# Designing an antibody Fv against a dodecin domain-containing protein

The target was a dodecin domain-containing protein from an Acidimicrobiia bacterium.

Target sequence: MPDRLDSNAVKIIEIMGVSTKSYEEAVDHAVAKAAESINGITNVEIITQTATVRDGNVVRYEATVKLSFVVR

Starting Fv (heavy chain H: and light chain L:, each numbered sequentially; target residues carry no prefix): VH: EVQLVESGGGLVKPGGSLRLSCAASGFTFSDYYMHWVRQAPGKGLEWVSSIYTDSDTTYYADSVKGRFTISRDNSGNSLFLQMNSLRVEDTAVYYCARQLLYITQSIFFYLIDNWGQGTLVTVSS VL: QSVLTQTPSASGTPGQRVTISCSGSRSDINSLFVYWFQQFPGAAPQLLIYRNDERASGVPARFSGSKSDTSASLAISGLRSEDEAHYYCAAFDLKKRVHVFGGGTKVTVL

Predicted complex (target, then binder):
Amino acid sequence: MPDRLDSNAVKIIEIMGVSTKSYEEAVDHAVAKAAESINGITNVEIITQTATVRDGNVVRYEATVKLSFVVR
Amino acid sequence: EVQLVESGGGLVKPGGSLRLSCAASGFTFSDYYMHWVRQAPGKGLEWVSSIYTDSDTTYYADSVKGRFTISRDNSGNSLFLQMNSLRVEDTAVYYCARQLLYITQSIFFYLIDNWGQGTLVTVSS
Amino acid sequence: QSVLTQTPSASGTPGQRVTISCSGSRSDINSLFVYWFQQFPGAAPQLLIYRNDERASGVPARFSGSKSDTSASLAISGLRSEDEAHYYCAAFDLKKRVHVFGGGTKVTVL
């Protein structure tokens, strides 16, 4: 079953994505970067959302995510 | 009230050019990824091109690479598709579509949530 | 070519249940979420189901979605004449960074 999830184990990595626009885009940047080298991502979980603030304005949205994928 | 209104379609000969426009209202346009999706008469949906909020990150279907250019004017709430070297197989209704990036309770997902009415492009000699 | 495969048609009489399937040809299409559009003749597609099984606002409860390891399904219970339309599945290709669409299923109410 080449398209099926049938492993008793998954690999998990953590990546912080960043964006000047939003947390949603920060998450997408993390997922996009991981997908360059990882196939079969089955889950994305948001762990933390933080921000860099300068002069009362958010200048960088930061999202740390756990990405799950099947080990082969 | 999310609204997307396409314009610029019409009849053109093979090898010609058209520029499609999409006027957006009812949301903060600059915060959303945008797409062009087309539908040939009597056929299914085919994704054509995407542009991210930075106006620089773009993606194209293989069938249109090198011929079509997506762009956006975030201050003018407008999305564009420049179509060059048009072919008969480019005949379709072209839709402007909004992508939603969505976080709820630590869950993240992608979808297209809103479509314009479409503009017809006919490529015929 | 469509990355997501749908049967081209399905039919039923009023009150019946119709099920539409959608399957991916690549493993990375099965990794996250499938969503569904309804398209009436001459109109733009409208979001019907997202996140595999969540109904969009205003969508009647007789529409339901599900996903398994091998495919996604849309079911219409209590079929009505106004349900006659084309139905498309869609997913996001994480590697290619694009939305992909199924070929569509025409539902006919007999």

All structures and binding outcomes described here were predicted computationally, not measured.

## Round 1: H:Q105->G

With H:Q105->G in CDR-H3, predicted binding was improved. The glutamine had made no stable contact with the target, and the glycine only grazed I46 on a target strand. Next door, H:S106 lost a side-chain hydrogen bond to the I46 backbone. These contacts did not explain the gain, though glycine's flexibility may have let the loop settle more easily. The variant became the parent sequence.

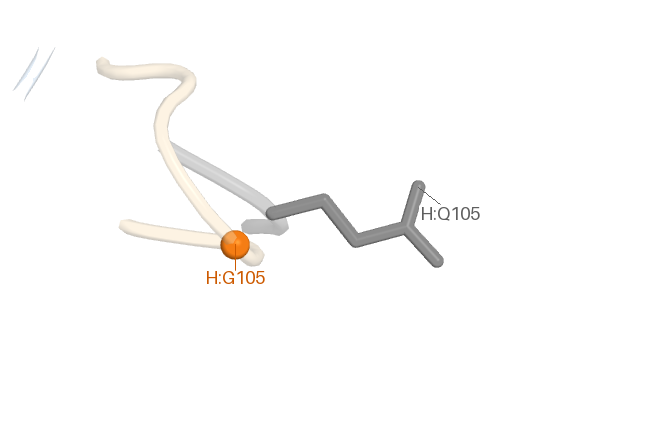
The H:Q105->G swap, with the old side chain gray and the new one orange; target residues, blue in close-ups, are too distant to appear here. Only one of the repeated predictions is pictured each time, with dashes for its possible hydrogen bonds; the text goes by what most predictions agree on, which may be fewer bonds.

## Round 2: H:T53->I and L:R97->A

Pairing H:T53->I in CDR-H2 with L:R97->A in CDR-L3 made predicted affinity fall sharply. Both original residues had engaged acids on the target helix: H:T53 hydrogen-bonded to E25, while L:R97 formed a salt bridge with D28 and lay against A32. The variant could not be placed reliably on the target. Neither new side chain could donate a hydrogen bond, a plausible cause, but their effects could not be separated. Both swaps were dropped.

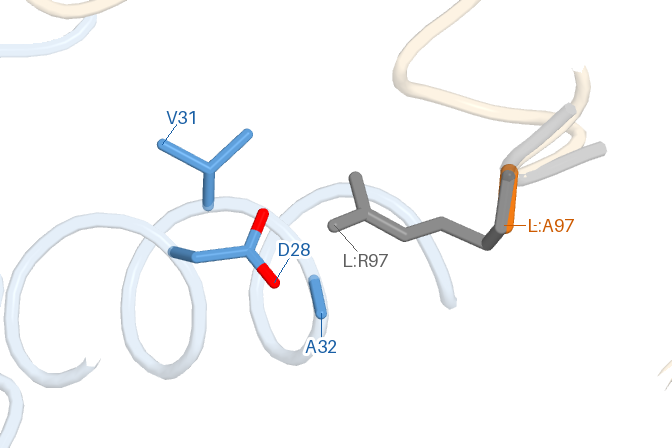
L:R97->A near target D28, V31 and A32, with the variant laid onto the parent's pose.

## Round 3: H:I107->T

Predicted binding was essentially unchanged by H:I107->T in CDR-H3. Isoleucine and the smaller, more polar threonine each only brushed target I46, suggesting that little hydrophobic contact was at stake. The parent sequence was kept.

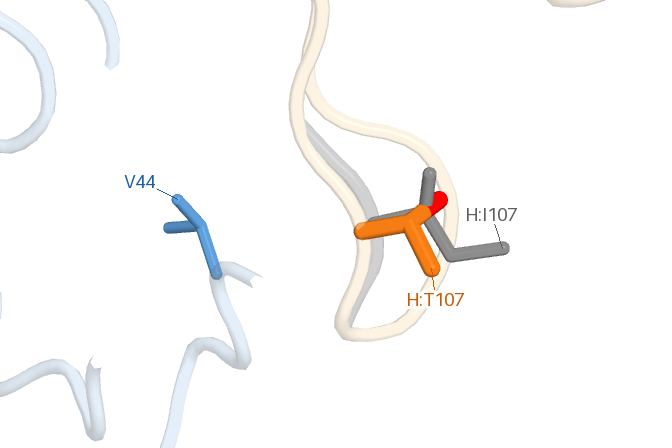
H:I107->T, shown with target V44.

## Round 4: H:S30->E

The CDR-H1 swap H:S30->E left computed binding about level. The serine had hydrogen-bonded through its backbone to K21 in a target loop, whereas the glutamate made only glancing contact with that lysine. No salt bridge formed despite the opposite charges, and the swap was not carried forward.

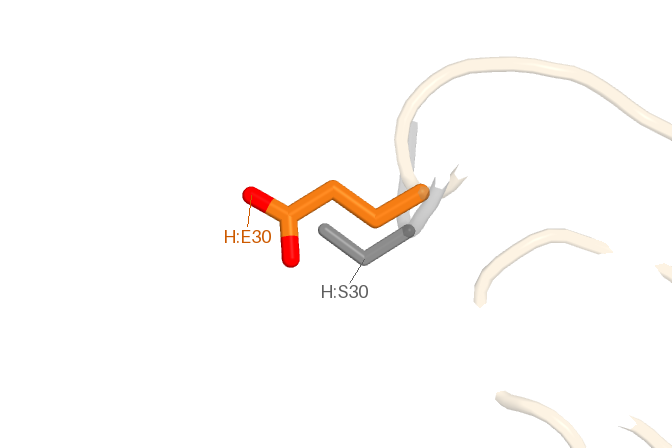
H:S30->E, with no target residue near enough to be drawn.

## Round 5: H:Y102->G and H:I107->T

Together, the CDR-H3 swaps H:Y102->G and H:I107->T gave a far better predicted binder. The tyrosine had only skimmed target E24, and the glycine held no lasting contact. H:107 remained at the fringe of I46.

Since H:I107->T alone had been neutral in round 3, the gain probably depended on H:Y102->G, by itself or in concert with the threonine. The contacts offered no explanation, but removing a bulky, little-used ring may have eased the loop's fit. Both swaps entered the parent sequence.

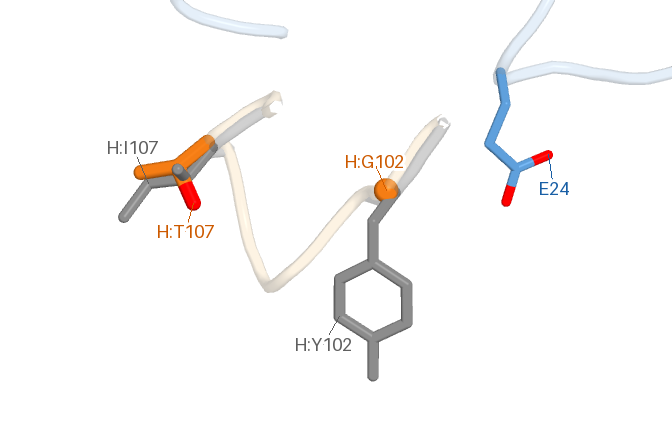
H:Y102->G and H:I107->T, shown with target E24.

## Round 6: H:Y110->I

Computed binding went down steeply with H:Y110->I in CDR-H3. The tyrosine had rested against target D28 and hydrogen-bonded to it, while the isoleucine found no consistent partner. The binder shifted on the target, and H:Y33 also lost its hydrogen bond and packing with D28. The tyrosine's reach and hydroxyl thus appeared to support a wider network around this aspartate. The parent sequence stood.

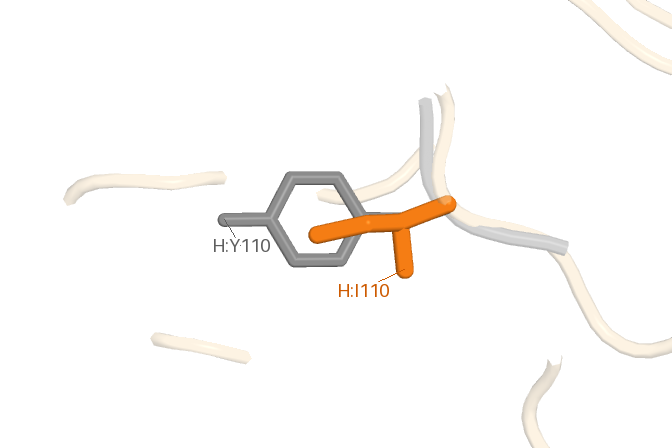
H:Y110->I, with the old binder laid onto the new pose and no target residue near enough to be drawn.

## Round 7: H:T53->R

After H:T53->R in CDR-H2, predicted affinity stayed about the same. The threonine had leaned on target K21 and hydrogen-bonded to E25. Arginine lay against both and formed a salt bridge with E25, but also brought its positive charge close to that of K21. Meanwhile, H:S30 lost its backbone hydrogen bond to K21, and H:Y33 its packing against D28. These costs may have cancelled the value of the salt bridge. The threonine was retained.

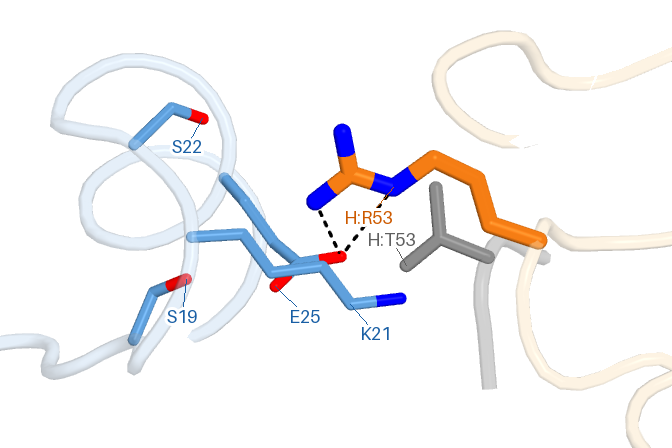
H:T53->R among target S19, K21, S22 and E25.

## Round 8: H:Y110->A and L:L32->P

The variant carrying H:Y110->A in CDR-H3 and L:L32->P in CDR-L1 was a much poorer predicted binder. Alanine gave up the tyrosine's hydrogen bond and packing with target D28, and proline scarcely reached T42, where the leucine had sat snugly. New contacts did not compensate: H:Y52 hydrogen-bonded to D28, and L:K95 settled against A35 and hydrogen-bonded to the I38 backbone. Round 6 made the missing tyrosine a likely contributor, though the proline could also have mattered. Neither swap was kept.

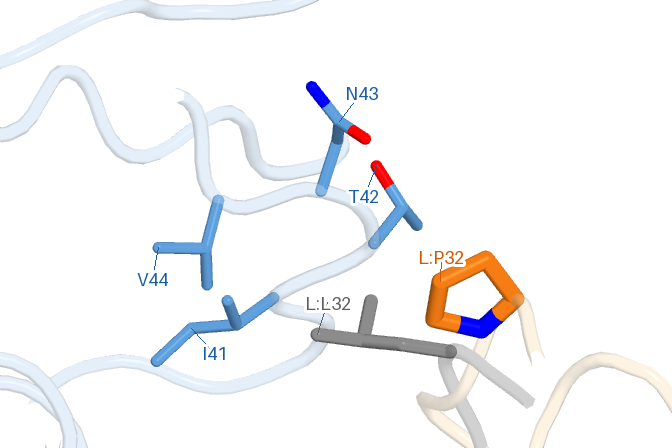
L:L32->P beside target I41, T42, N43 and V44.

## Round 9: H:Y52->D and H:I103->L

Predicted binding was reduced when H:Y52->D in CDR-H2 accompanied H:I103->L in CDR-H3. The tyrosine's faint contact with target D28 disappeared. Leucine preserved the isoleucine's packing against Y23, E24 and I46 and added V27, while L:L32 lost its packing against T42. An aspartate facing an acidic helix may have been unfavorable, or leucine's different branching may have altered the fit. Neither swap was isolated, and both were set aside.

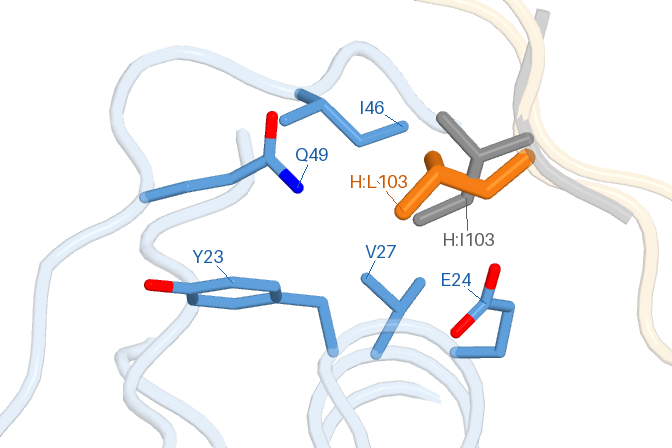
H:I103->L among target Y23, E24, V27, I46 and Q49.

## Round 10: H:F108->M

The CDR-H3 swap H:F108->M was expected to reduce affinity greatly. Phenylalanine had covered E24, V27 and D28 on the target helix. Methionine kept V27 and D28 but not E24, and L:L94 lost its packing against V31. A flexible, narrow chain was apparently a poor substitute for the broad, rigid ring, even though both were hydrophobic. The parent sequence kept H:F108.

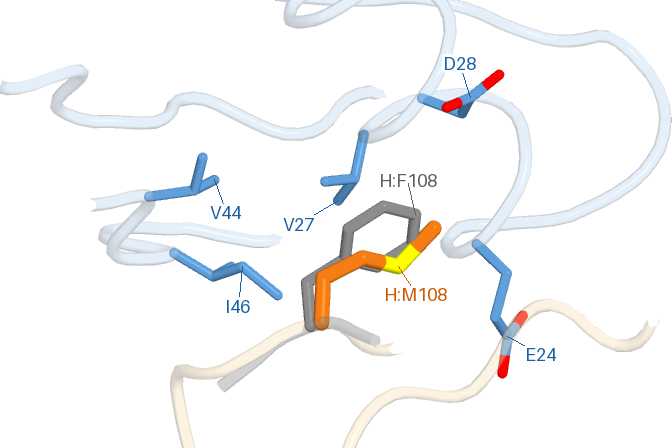
H:F108->M with target E24, V27, D28, V44 and I46.

## Round 11: L:N30->G

Computed binding hardly moved with L:N30->G in CDR-L1. The asparagine had nestled against target loop residues G40 and I41 and hydrogen-bonded to the I41 backbone, whereas glycine merely brushed T42. Those contacts seemed to add little net benefit, perhaps because water could satisfy the same polar groups. The swap was not adopted.

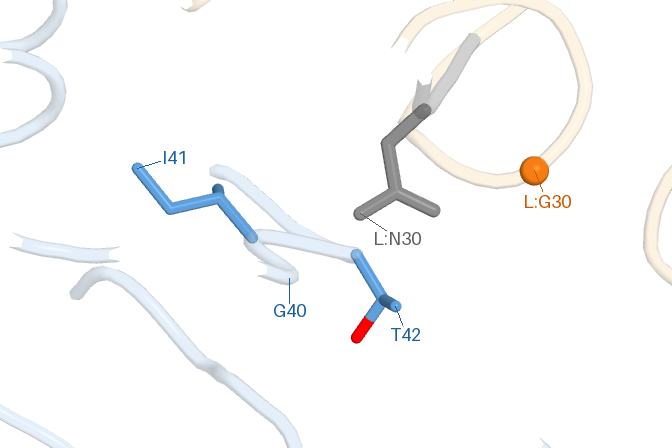
L:N30->G beside target G40, I41 and T42.

## Round 12: H:F108->L and H:Y110->S

With H:F108->L and H:Y110->S, both in CDR-H3, predicted affinity fell a long way. Leucine still met target E24, V27 and D28, but the short serine lost the tyrosine's hold on D28. H:S106 gained packing against I46, while L:L32 and L:L94 lost theirs against T42 and I41, respectively. Both aromatic positions had already proved sensitive, so either swap or both could have been responsible. The parent sequence stayed as it was.

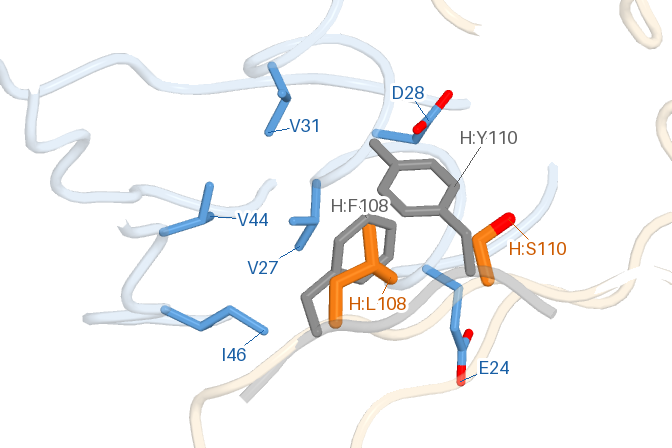
H:F108->L and H:Y110->S with target E24, V27, D28, V31, V44 and I46.

## Round 13: H:L101->R and L:R97->Y

Combining H:L101->R in CDR-H3 with L:R97->Y in CDR-L3 severely reduced predicted binding. In the parent, H:L101 had rested on target E24 and D28, and L:R97 had contacted A32 and formed a salt bridge with D28. No dependable arrangement emerged for the variant, so its contacts were unknown.

Round 2 had also removed L:R97 and ended the same way, hinting that its charge helped position the binder. Each time, however, a second swap clouded the reading. The pair was discarded.

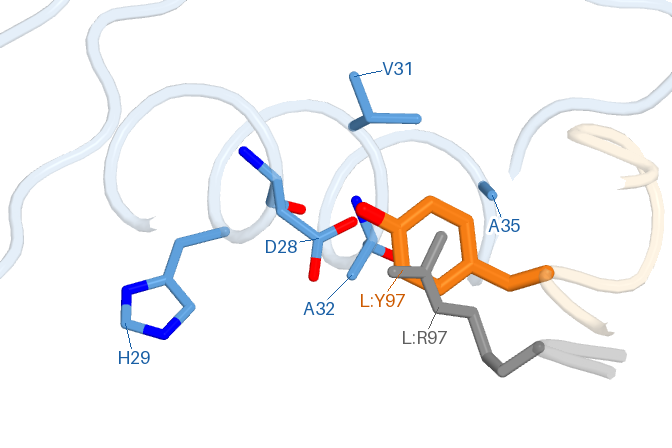
L:R97->Y near target D28, H29, V31, A32 and A35, with the variant laid onto the parent's pose.

## Round 14: H:I103->G and L:N30->G

H:I103->G in CDR-H3 and L:N30->G in CDR-L1 together sent computed binding far down. Glycine at H:103 kept none of the isoleucine's packing against target Y23, E24 and I46, and L:G30 again traded the contacts with G40 and I41 for a light touch on T42. Elsewhere, H:F108 reached V44, L:S31 hydrogen-bonded to the I41 backbone, and H:S30 lost its bond to K21.

Because L:N30->G alone had been neutral in round 11, the loss pointed to H:I103->G, which probably left a gap where a hydrophobic side chain had bridged helix and strand. Neither swap went forward.

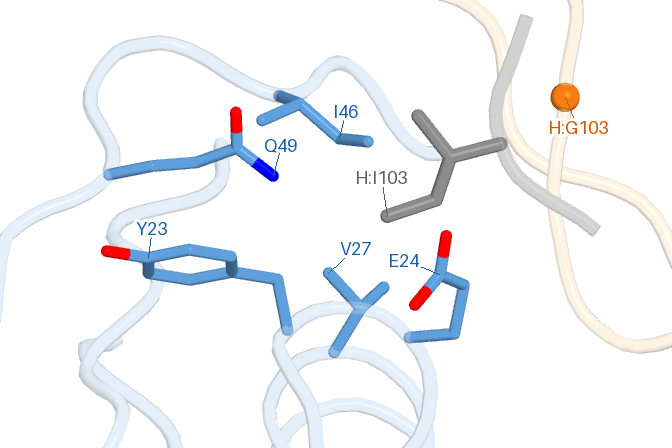
H:I103->G among target Y23, E24, V27, I46 and Q49.

## Round 15: H:S106->A

H:S106->A in CDR-H3 left predicted binding effectively unchanged. Serine and alanine made the same backbone-to-backbone hydrogen bond with target I46. That bond needed no side-chain hydroxyl, which likely explained the tolerance. The serine stayed in the parent sequence.

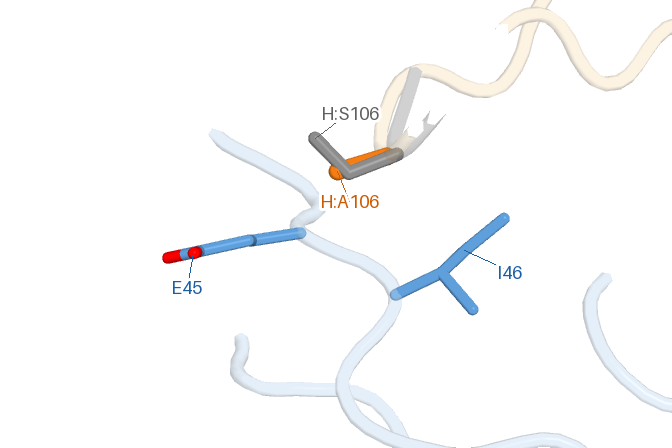
H:S106->A beside target E45 and I46.

## Round 16: H:F108->L

On its own, H:F108->L in CDR-H3 produced a far poorer predicted binder. Leucine contacted target E24, V27 and D28, as phenylalanine had, but surrounding packing was lost: H:L101 with D28, L:L32 with T42, and L:L94 with V31. A new salt bridge from H:D31 to K21 and packing of H:S106 against I46 did not offset this. Taken with the methionine result, this suggested that the ring's size and shape helped seat both chains. The swap was rejected.

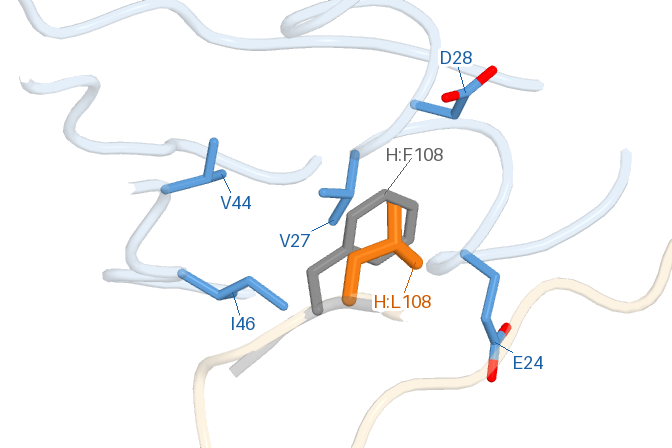
H:F108->L with target E24, V27, D28, V44 and I46.

## Round 17: H:L101->K

Predicted affinity fell with H:L101->K in CDR-H3. Leucine had lain across target E24 and D28, while lysine kept only D28 and formed a salt bridge with it. H:Y33 lost its packing against D28, and a hydrogen bond from H:T53 to K21 replaced the one from the H:S30 backbone. With D28 already paired to L:R97, another positive charge may have been worth less than the packing it displaced. The leucine was kept.

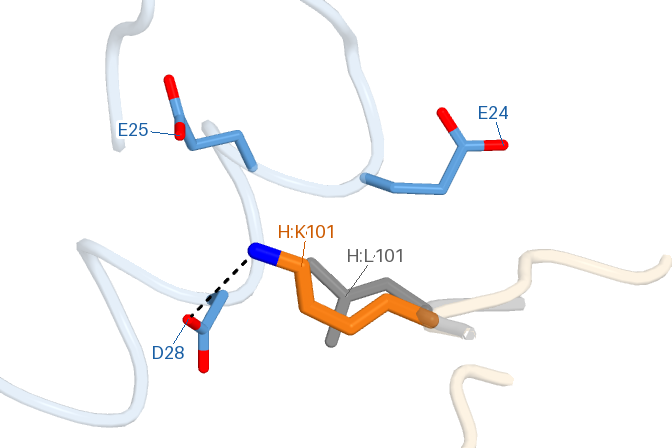
H:L101->K near target E24, E25 and D28.

## Final design

The best design was the parent sequence established in round 5, carrying H:Y102->G, H:Q105->G and H:I107->T. It was a far better predicted binder than the starting Fv, and its interface was modelled with confidence.

Final sequence: VH: EVQLVESGGGLVKPGGSLRLSCAASGFTFSDYYMHWVRQAPGKGLEWVSSIYTDSDTTYYADSVKGRFTISRDNSGNSLFLQMNSLRVEDTAVYYCARQLLGITGSTFFYLIDNWGQGTLVTVSS VL: QSVLTQTPSASGTPGQRVTISCSGSRSDINSLFVYWFQQFPGAAPQLLIYRNDERASGVPARFSGSKSDTSASLAISGLRSEDEAHYYCAAFDLKKRVHVFGGGTKVTVL

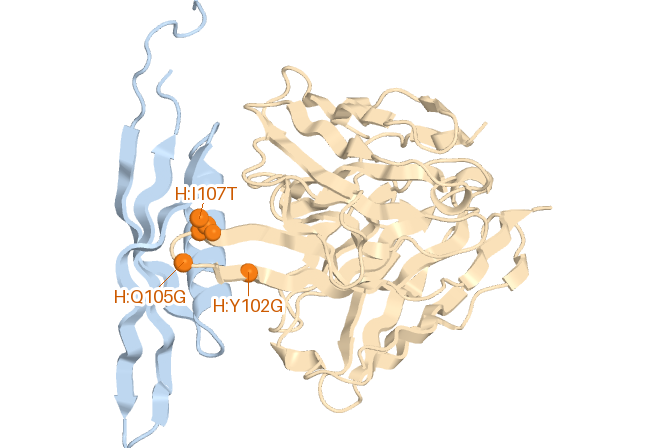
The whole final complex, with the target pale blue, the binder pale orange and the side chains that differ from the start as orange spheres.

## What this target wants from a binder

The predictions favored a polar network centered on target D28, with hydrogen bonds from H:Y33 and H:Y110 and a salt bridge from L:R97. Every variant lacking H:Y110 or L:R97 had much lower predicted affinity, although the arginine was never changed alone and H:Y33 was untested.

Beside that network, they favored well-fitted hydrophobic side chains: an aromatic ring at H:108 over E24, V27 and D28, a branched residue such as isoleucine at H:103 between Y23 and I46, and leucine at H:101. The H:106 backbone bonded to the target strand with either serine or alanine in place. On the light chain, L:L32, L:L94 and L:K95 extended the modelled interface over V31, A35, N39, I41 and T42, though their individual worth was not established.

Predicted gains came in variants that put glycine at little-engaged CDR-H3 positions, H:102 and H:105, while preserving the packing residues around them. The swaps tried alone at H:30, H:53, H:107 and L:30 made little difference. The predictions argued against extending the glycine swaps to H:103, replacing the rings at H:108 or H:110 with nonaromatic side chains, or assuming that an acidic surface would reward more positive charge: new salt bridges from H:53 and H:101 did not improve computed binding.